# Redesigning a minibinder against gluconate 2-dehydrogenase

The target is gluconate 2-dehydrogenase (acceptor) from Hymenobacteraceae.

Target sequence: MALAFGSLLALPAWADSWSATSIQSLKSYLSSEQEALLAEITETILPATNTPGAKDLKIYTFVHKMIADCYEPEVQENVVKGLATAEQLAKQTYAKTFATCDTKQREEILTTMEISIDPNWASFYKLVKDLTLQGYLTSEYYLTNHTNYKMIPGHFYGCVPAPTPQAQLQK

Starting binder: TEEIIEEIMMTIMVITVAQQRAEGMKNGEEKRKLEERIRNAMIELEILILILLLQLYRHHHRHRRRRD

Predicted starting complex, target first:
């Protein structure tokens, strides 16, 4: 509310390191190449249709920040390994990078990880898919806010306490 | 200015989703760790908002001065 003048006088010395650049560094546990790959994976999960896809909505940035800020190091490491696995599968199966695979090839790579008996591959795919969907639903309200100007639609969480939101993308 | 707004919105999205996840968790060490991470994100959000307000105040001040 009245944040401006009184609060600024209380800024501690560590606030000098909190520029926009410093904040971006804090969320960058993935390399630029790893984040670009994540972006392509999220676009495969939620492609552009009559609505913008995951890349246009920058959902990969949400997924990256969520994993970096809100998950334990073991999960973070599995994401790094999962990204490498997706590239290895693209190379081994199609002699391509993931980004140069066509849509069907990308979908086959991700399905291979989803149905794998390796729980690390399956958990990587499930996590990225779940976060992509959550990012979309949350981003849809912020970007299009034409419907009701609410961050959360009227008690939607209380109406459907399912373990995982029904993914519209499964079809 | 647009960069800070984007970061603020991303941080709000993260806090929102993390709070939902925490509400579904059983009380215990994992929930406590997530709640601590949410508090850190809220501090980050507060700092981002202060930076934005400072940038807007300085930008507004410069534009009014040039029109005089």

Every structure and outcome here is computed, and none has been measured.

## The edge around target Cys70

The first variant makes three swaps in the binder: Glu3Asp, Arg21Met and Arg37Lys. Glu3 grazes target Gln24, Arg21 rests on target Tyr71, and Arg37 contacts target Asp69, Cys70 and Glu72. In this variant, the predicted binding is stronger than in the starting design, so it becomes the template for further swaps.

Lys37 gives up a hydrogen bond to the Asp69 backbone but keeps Cys70 and a salt bridge to Glu72. Met21 stays on Tyr71, and Asp3 has no steady partner. These contacts don't explain the gain.

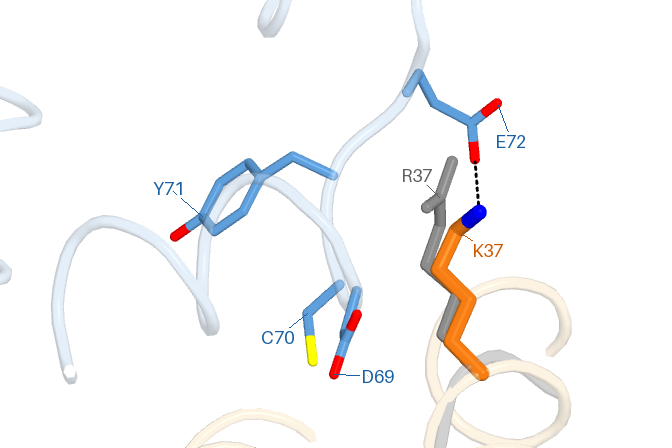
Arg37Lys, overlaid in the new pose near target Asp69 to Glu72, with the old side chain gray, the new one orange and target residues blue. In every panel, a dashed line is a polar contact in that particular model; the discussion ignores those that don't recur across predictions.

## The patch around target Phe62 and its flanks

Next come Ile4Gln, Met10Gln and Tyr57Trp. Ile4 brushes target Ala20, Met10 lies against target Thr61, Phe62 and Lys65, and Tyr57 has no steady target contact. Together the swaps sharply decrease predicted affinity. Gln10 hydrogen-bonds to Thr61 but leaves Phe62, while Trp57 reaches target Phe5. Uncovering the Phe62 ring may outweigh those additions.

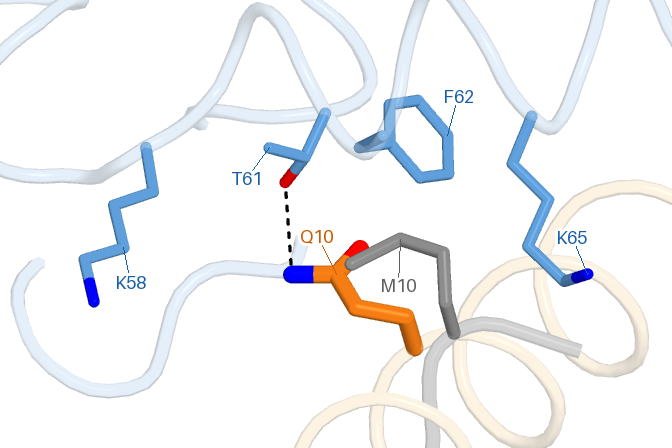
Met10Gln beside target Thr61, Phe62 and Lys65.

Glu7Leu, Met13Ser and Lys37Asn alter the salt bridges from Glu7 and Lys37 to target Lys65 and Glu72, and Met13's packing against target Phe62, Gly135 and Thr138. With these swaps, the complex is expected to be far less stable. No reliable pose emerges, plausibly because two charge pairs and a nonpolar contact go at once.

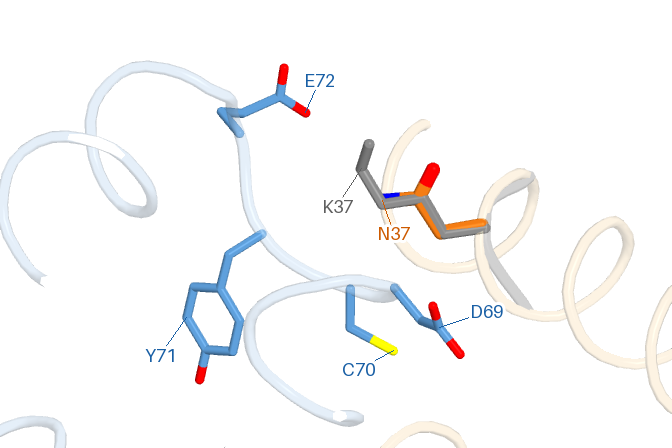
Lys37Asn, overlaid on the template's pose near target Cys70 and Glu72.

Lys37Tyr, Tyr57His and Arg58His replace the lysine at target Glu72, the unengaged tyrosine and an arginine paired with target Asp16. Of template and variant, the better predicted binder is the template, by far. The binder docks differently, with Tyr37 against target Leu9, Ala10 and Pro12. Losing both salt bridges may release the original arrangement.

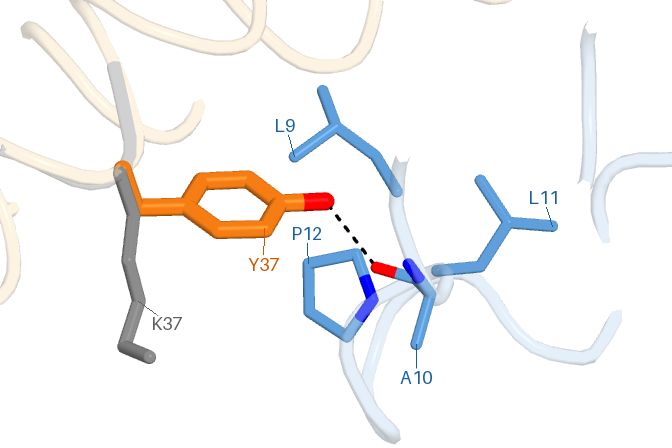
Lys37Tyr, overlaid in the new pose near target Leu9 to Pro12.

Val14Met and Arg58Ile change a valine nestled among target Phe62, Lys65 and Met66, and the arginine at target Asp16. In this variant, modelled binding is weaker than in the template. Met14 reaches target Asp69 and Cys70 but leaves Phe62, and the Asp16 bridge disappears, although binder Ile47 and Ile51 gain target Trp18. Compact valine may fit this spot better.

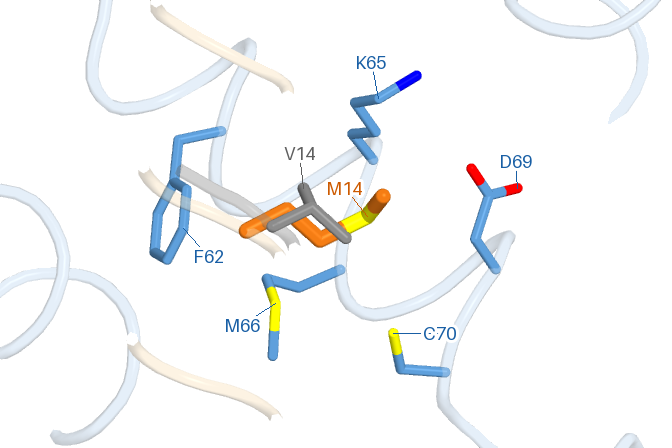
Val14Met among target Phe62, Lys65, Met66, Asp69 and Cys70.

Val17Ile and Leu48Met come with Tyr57Trp. Val17 touches target Phe62, Met66 and Gln134, while Leu48 skims target Ile23. The combination greatly decreases computed affinity. The pose shifts, Ile17 trades Gln134 for target Thr138, Met48 settles on Ile23, and Trp57 finds target Leu8. The added bulk may displace the helices even as it makes new contacts.

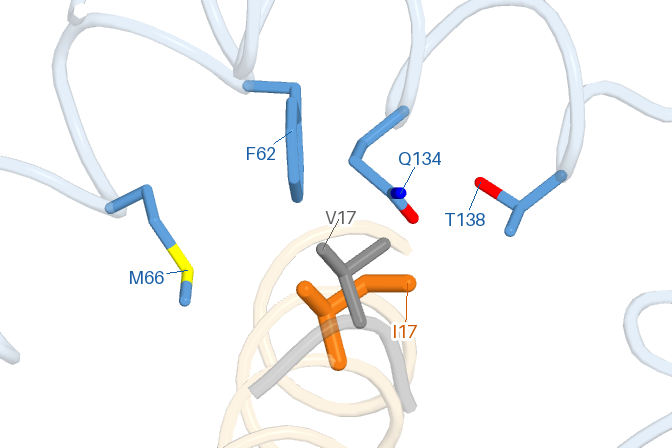
Val17Ile beside target Phe62, Met66, Gln134 and Thr138.

## Around target Lys65 and Ala20

Glu44Ile, His61Phe and Arg62Met involve just one interface residue, Glu44, which pairs with target Lys65 close to the like charge of target Asp69. If the binder takes these swaps, the predicted complex is far less stable. It cannot be placed with confidence, which suggests that the salt bridge is worth the nearby repulsion.

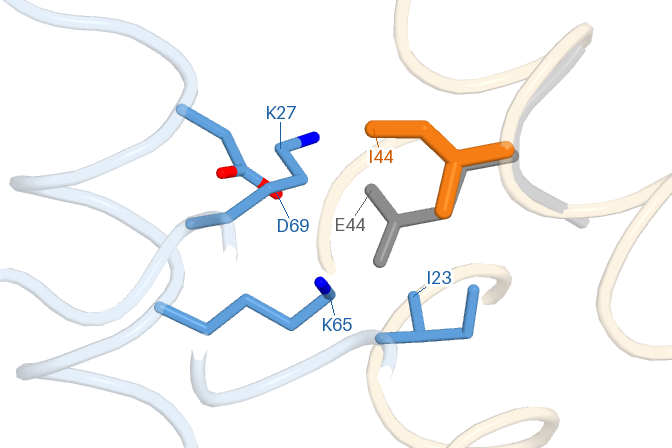
Glu44Ile, overlaid on the template's pose near target Lys27, Lys65 and Asp69.

Glu6Pro and Glu7Pro sit early in the binder's first helix, where Glu6 grazes target Lys58 and Glu7 pairs with target Lys65. Between this variant and the template, the prediction favors the variant, and both prolines carry forward.

In a shifted pose, Pro7 rests on target Ala20 and Pro6 has no steady partner. Binder Ile51 gains target Trp18 and Ser19, Lys37 gains target Tyr71, and Glu44 now bridges target Lys27 as well as Lys65. Proline usually disrupts helices but is better tolerated near their start, and here the pair may help the binder reseat.

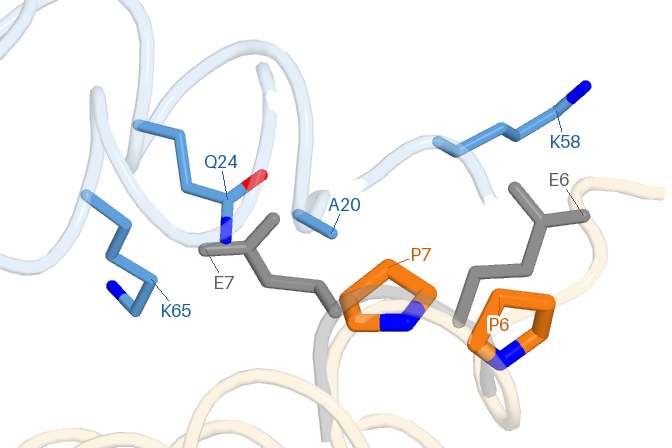
Glu6Pro and Glu7Pro with target Ala20, Gln24, Lys58 and Lys65.

Ile4Ala, Glu44Gln and Ile47Tyr change residues that meet target Ala20, the two lysines and Ile23, respectively. In this variant, predicted binding is much weaker than in the template. The binder shifts, Ala4 meets target Lys58, and Tyr47 only skims target Trp18. Gln44 touches Ile23 and hydrogen-bonds to Lys65, probably a poor substitute for two salt bridges.

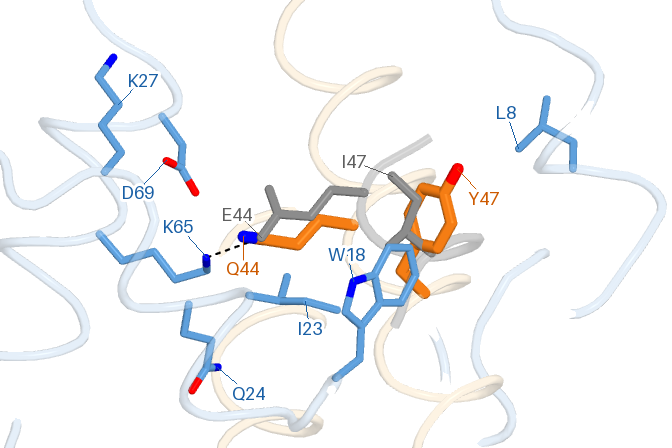
Glu44Gln and Ile47Tyr with target Trp18, Ile23, Lys27 and Lys65.

## Across both binder helices

Met10Lys, Leu34Val and Arg65Leu follow. Met10 covers target Thr61 and Phe62, Leu34 brushes target Cys70, and the binder's own Arg65 has no steady partner. These swaps greatly reduce expected affinity and leave no trustworthy pose. Like glutamine, lysine may be too polar for the Phe62 surface.

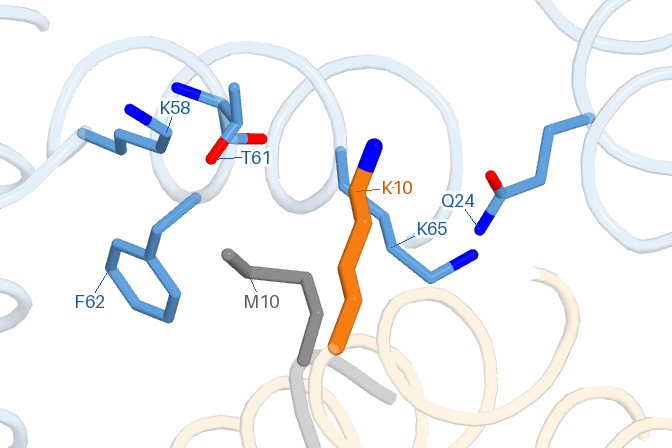
Met10Lys, overlaid on the template's pose near target Thr61, Phe62 and Lys65.

Glu2Thr, Met9Ile and Lys37His replace a hydrogen-bond partner of target Thr21, an unengaged methionine and the lysine along target Cys70 to Glu72. With them, the complex is predicted to be far less stable. Its geometry is uncertain, but histidine, short and mostly neutral, would struggle to pair with Glu72.

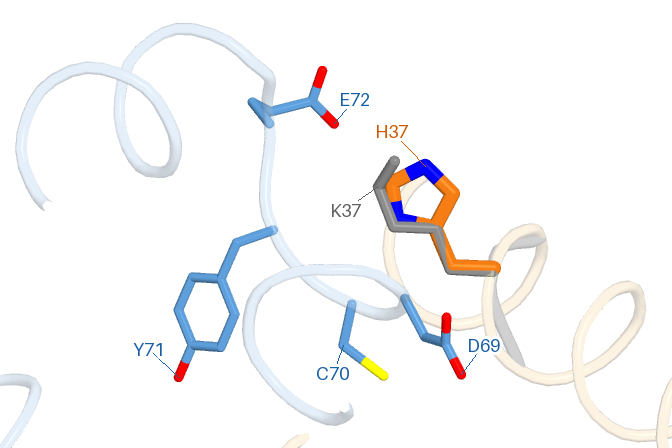
Lys37His, overlaid on the template's pose near target Cys70, Tyr71 and Glu72.

Pro7His, Glu23Ile and Glu44Asp alter the proline on target Ala20, a glutamate without steady contact and the glutamate between target Lys27 and Lys65. Of the two designs, the template is much the better predicted binder. The variant has no dependable placement. Aspartate keeps the charge but may be too short to reach both lysines.

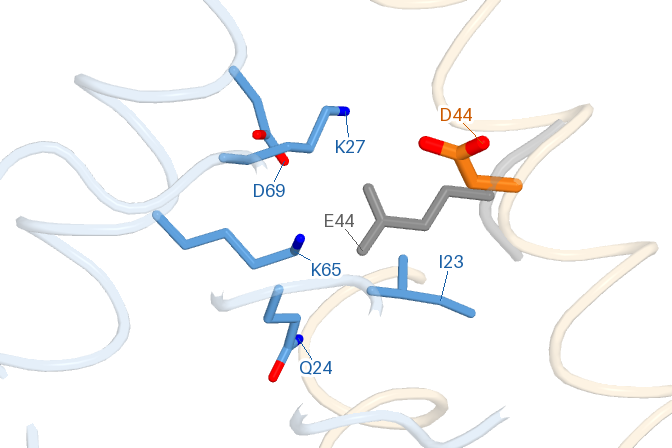
Glu44Asp, overlaid on the template's pose near target Lys27 and Lys65.

Glu2Gln, Lys37Tyr and Ile51Leu change the contacts with target Thr21, the Glu72 edge, and Trp18 and Ser19, respectively. Here the computed binding is far weaker than in the template. The binder adopts another pose, with Leu51 on target Phe5 and Tyr37 again at target Ala10 and Pro12. That recurrence points to tyrosine, though it is never tested alone.

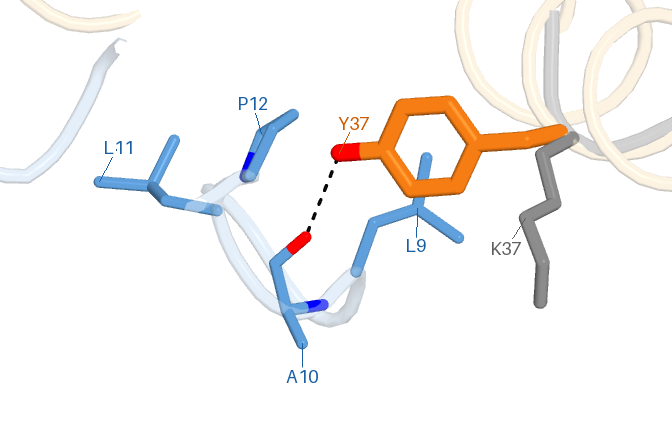
Lys37Tyr, overlaid in the new pose beside target Ala10 and Pro12.

Thr11Ser, Met13Arg and Arg58His come together. Thr11 touches target Lys65, Met13 lies on target Phe62 and Thr138, and Arg58 pairs with target Asp16. The swaps increase predicted affinity, and all three enter the template.

Arg13 keeps methionine's packing and adds hydrogen bonds to Thr138 and the backbone of target Gly135. Ser11 and His58 make no steady contact, so arginine is the likeliest contributor, with a long stem that serine at 13 lacks. The Asp16 bridge appears dispensable here.

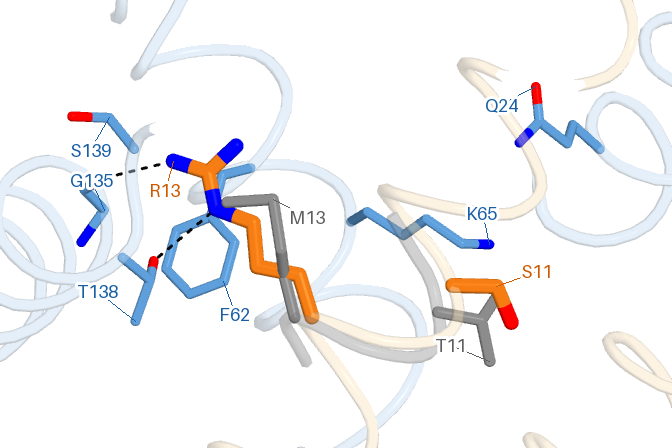
Met13Arg and Thr11Ser with target Phe62, Lys65, Gly135 and Thr138.

Asn40Ala, Glu44Asp and Leu50Thr replace an unengaged asparagine, the glutamate between the target lysines and a leucine on target Phe5. Once the binder acquires them, the modelled complex is far less stable, with no convincing pose. Aspartate's reach is again suspect, though a smaller, more polar side chain at Phe5 could also matter.

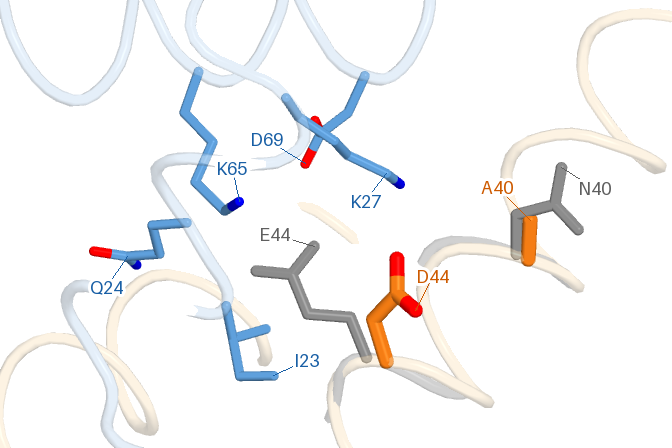
Glu44Asp and Asn40Ala, overlaid on the template's pose with target Lys27, Lys65 and Asp69.

Lys37Arg, Leu50Pro and Leu53Tyr change the lysine along target Asp69 to Glu72, the leucine on target Phe5 and a leucine with no steady partner. The better predicted binder is the template, by a wide margin, and the variant's position is unresolved. Since arginine at 37 reaches Glu72 in the starting design, a proline deep within the second helix is the likelier cause.

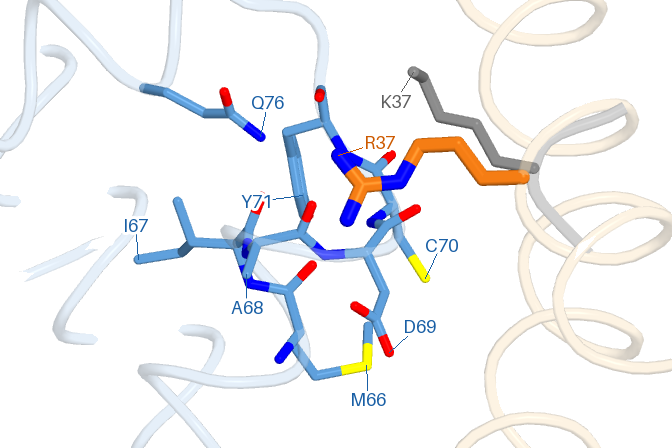
Lys37Arg, overlaid on the template's pose near target Asp69, Cys70 and Tyr71.

## The whole interface

The best design carries Glu3Asp, Glu6Pro, Glu7Pro, Thr11Ser, Met13Arg, Arg21Met, Arg37Lys and Arg58His. It is predicted to bind far better than the start, through a confidently modelled interface.

Final binder: TEDIIPPIMMSIRVITVAQQMAEGMKNGEEKRKLEEKIRNAMIELEILILILLLQLYHHHHRHRRRRD

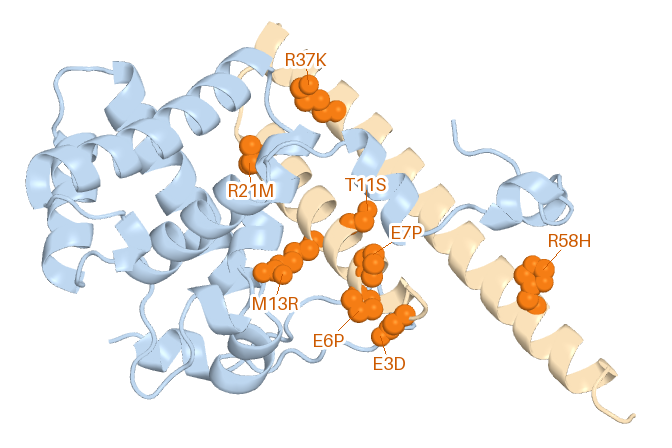
The final complex, with the target pale blue, the binder pale orange and side chains changed from the start as orange spheres.

Because swaps always come in groups, preferences at single positions are inferences. On the binder's first helix, the predictions favor nonpolar cover for target Phe62, from methionine at 10 and compact valines at 14 and 17. Position 13 suits a long side chain that packs there too and donates hydrogen bonds to target Gly135 and Thr138. Binder Ile4 and Pro7 cover target Ala20.

On the second helix, they favor lysine at 37 for target Glu72 and glutamate at 44 for target Lys27 and Lys65. Aliphatic side chains at 47, 48, 50 and 51 suit the target surface formed by Phe5, Trp18, Ala20 and Ile23.

They argue against polar residues at 10, extra bulk at 14 or 17, loss of charge at 37, a shorter or neutral side chain at 44, and proline deep within a helix.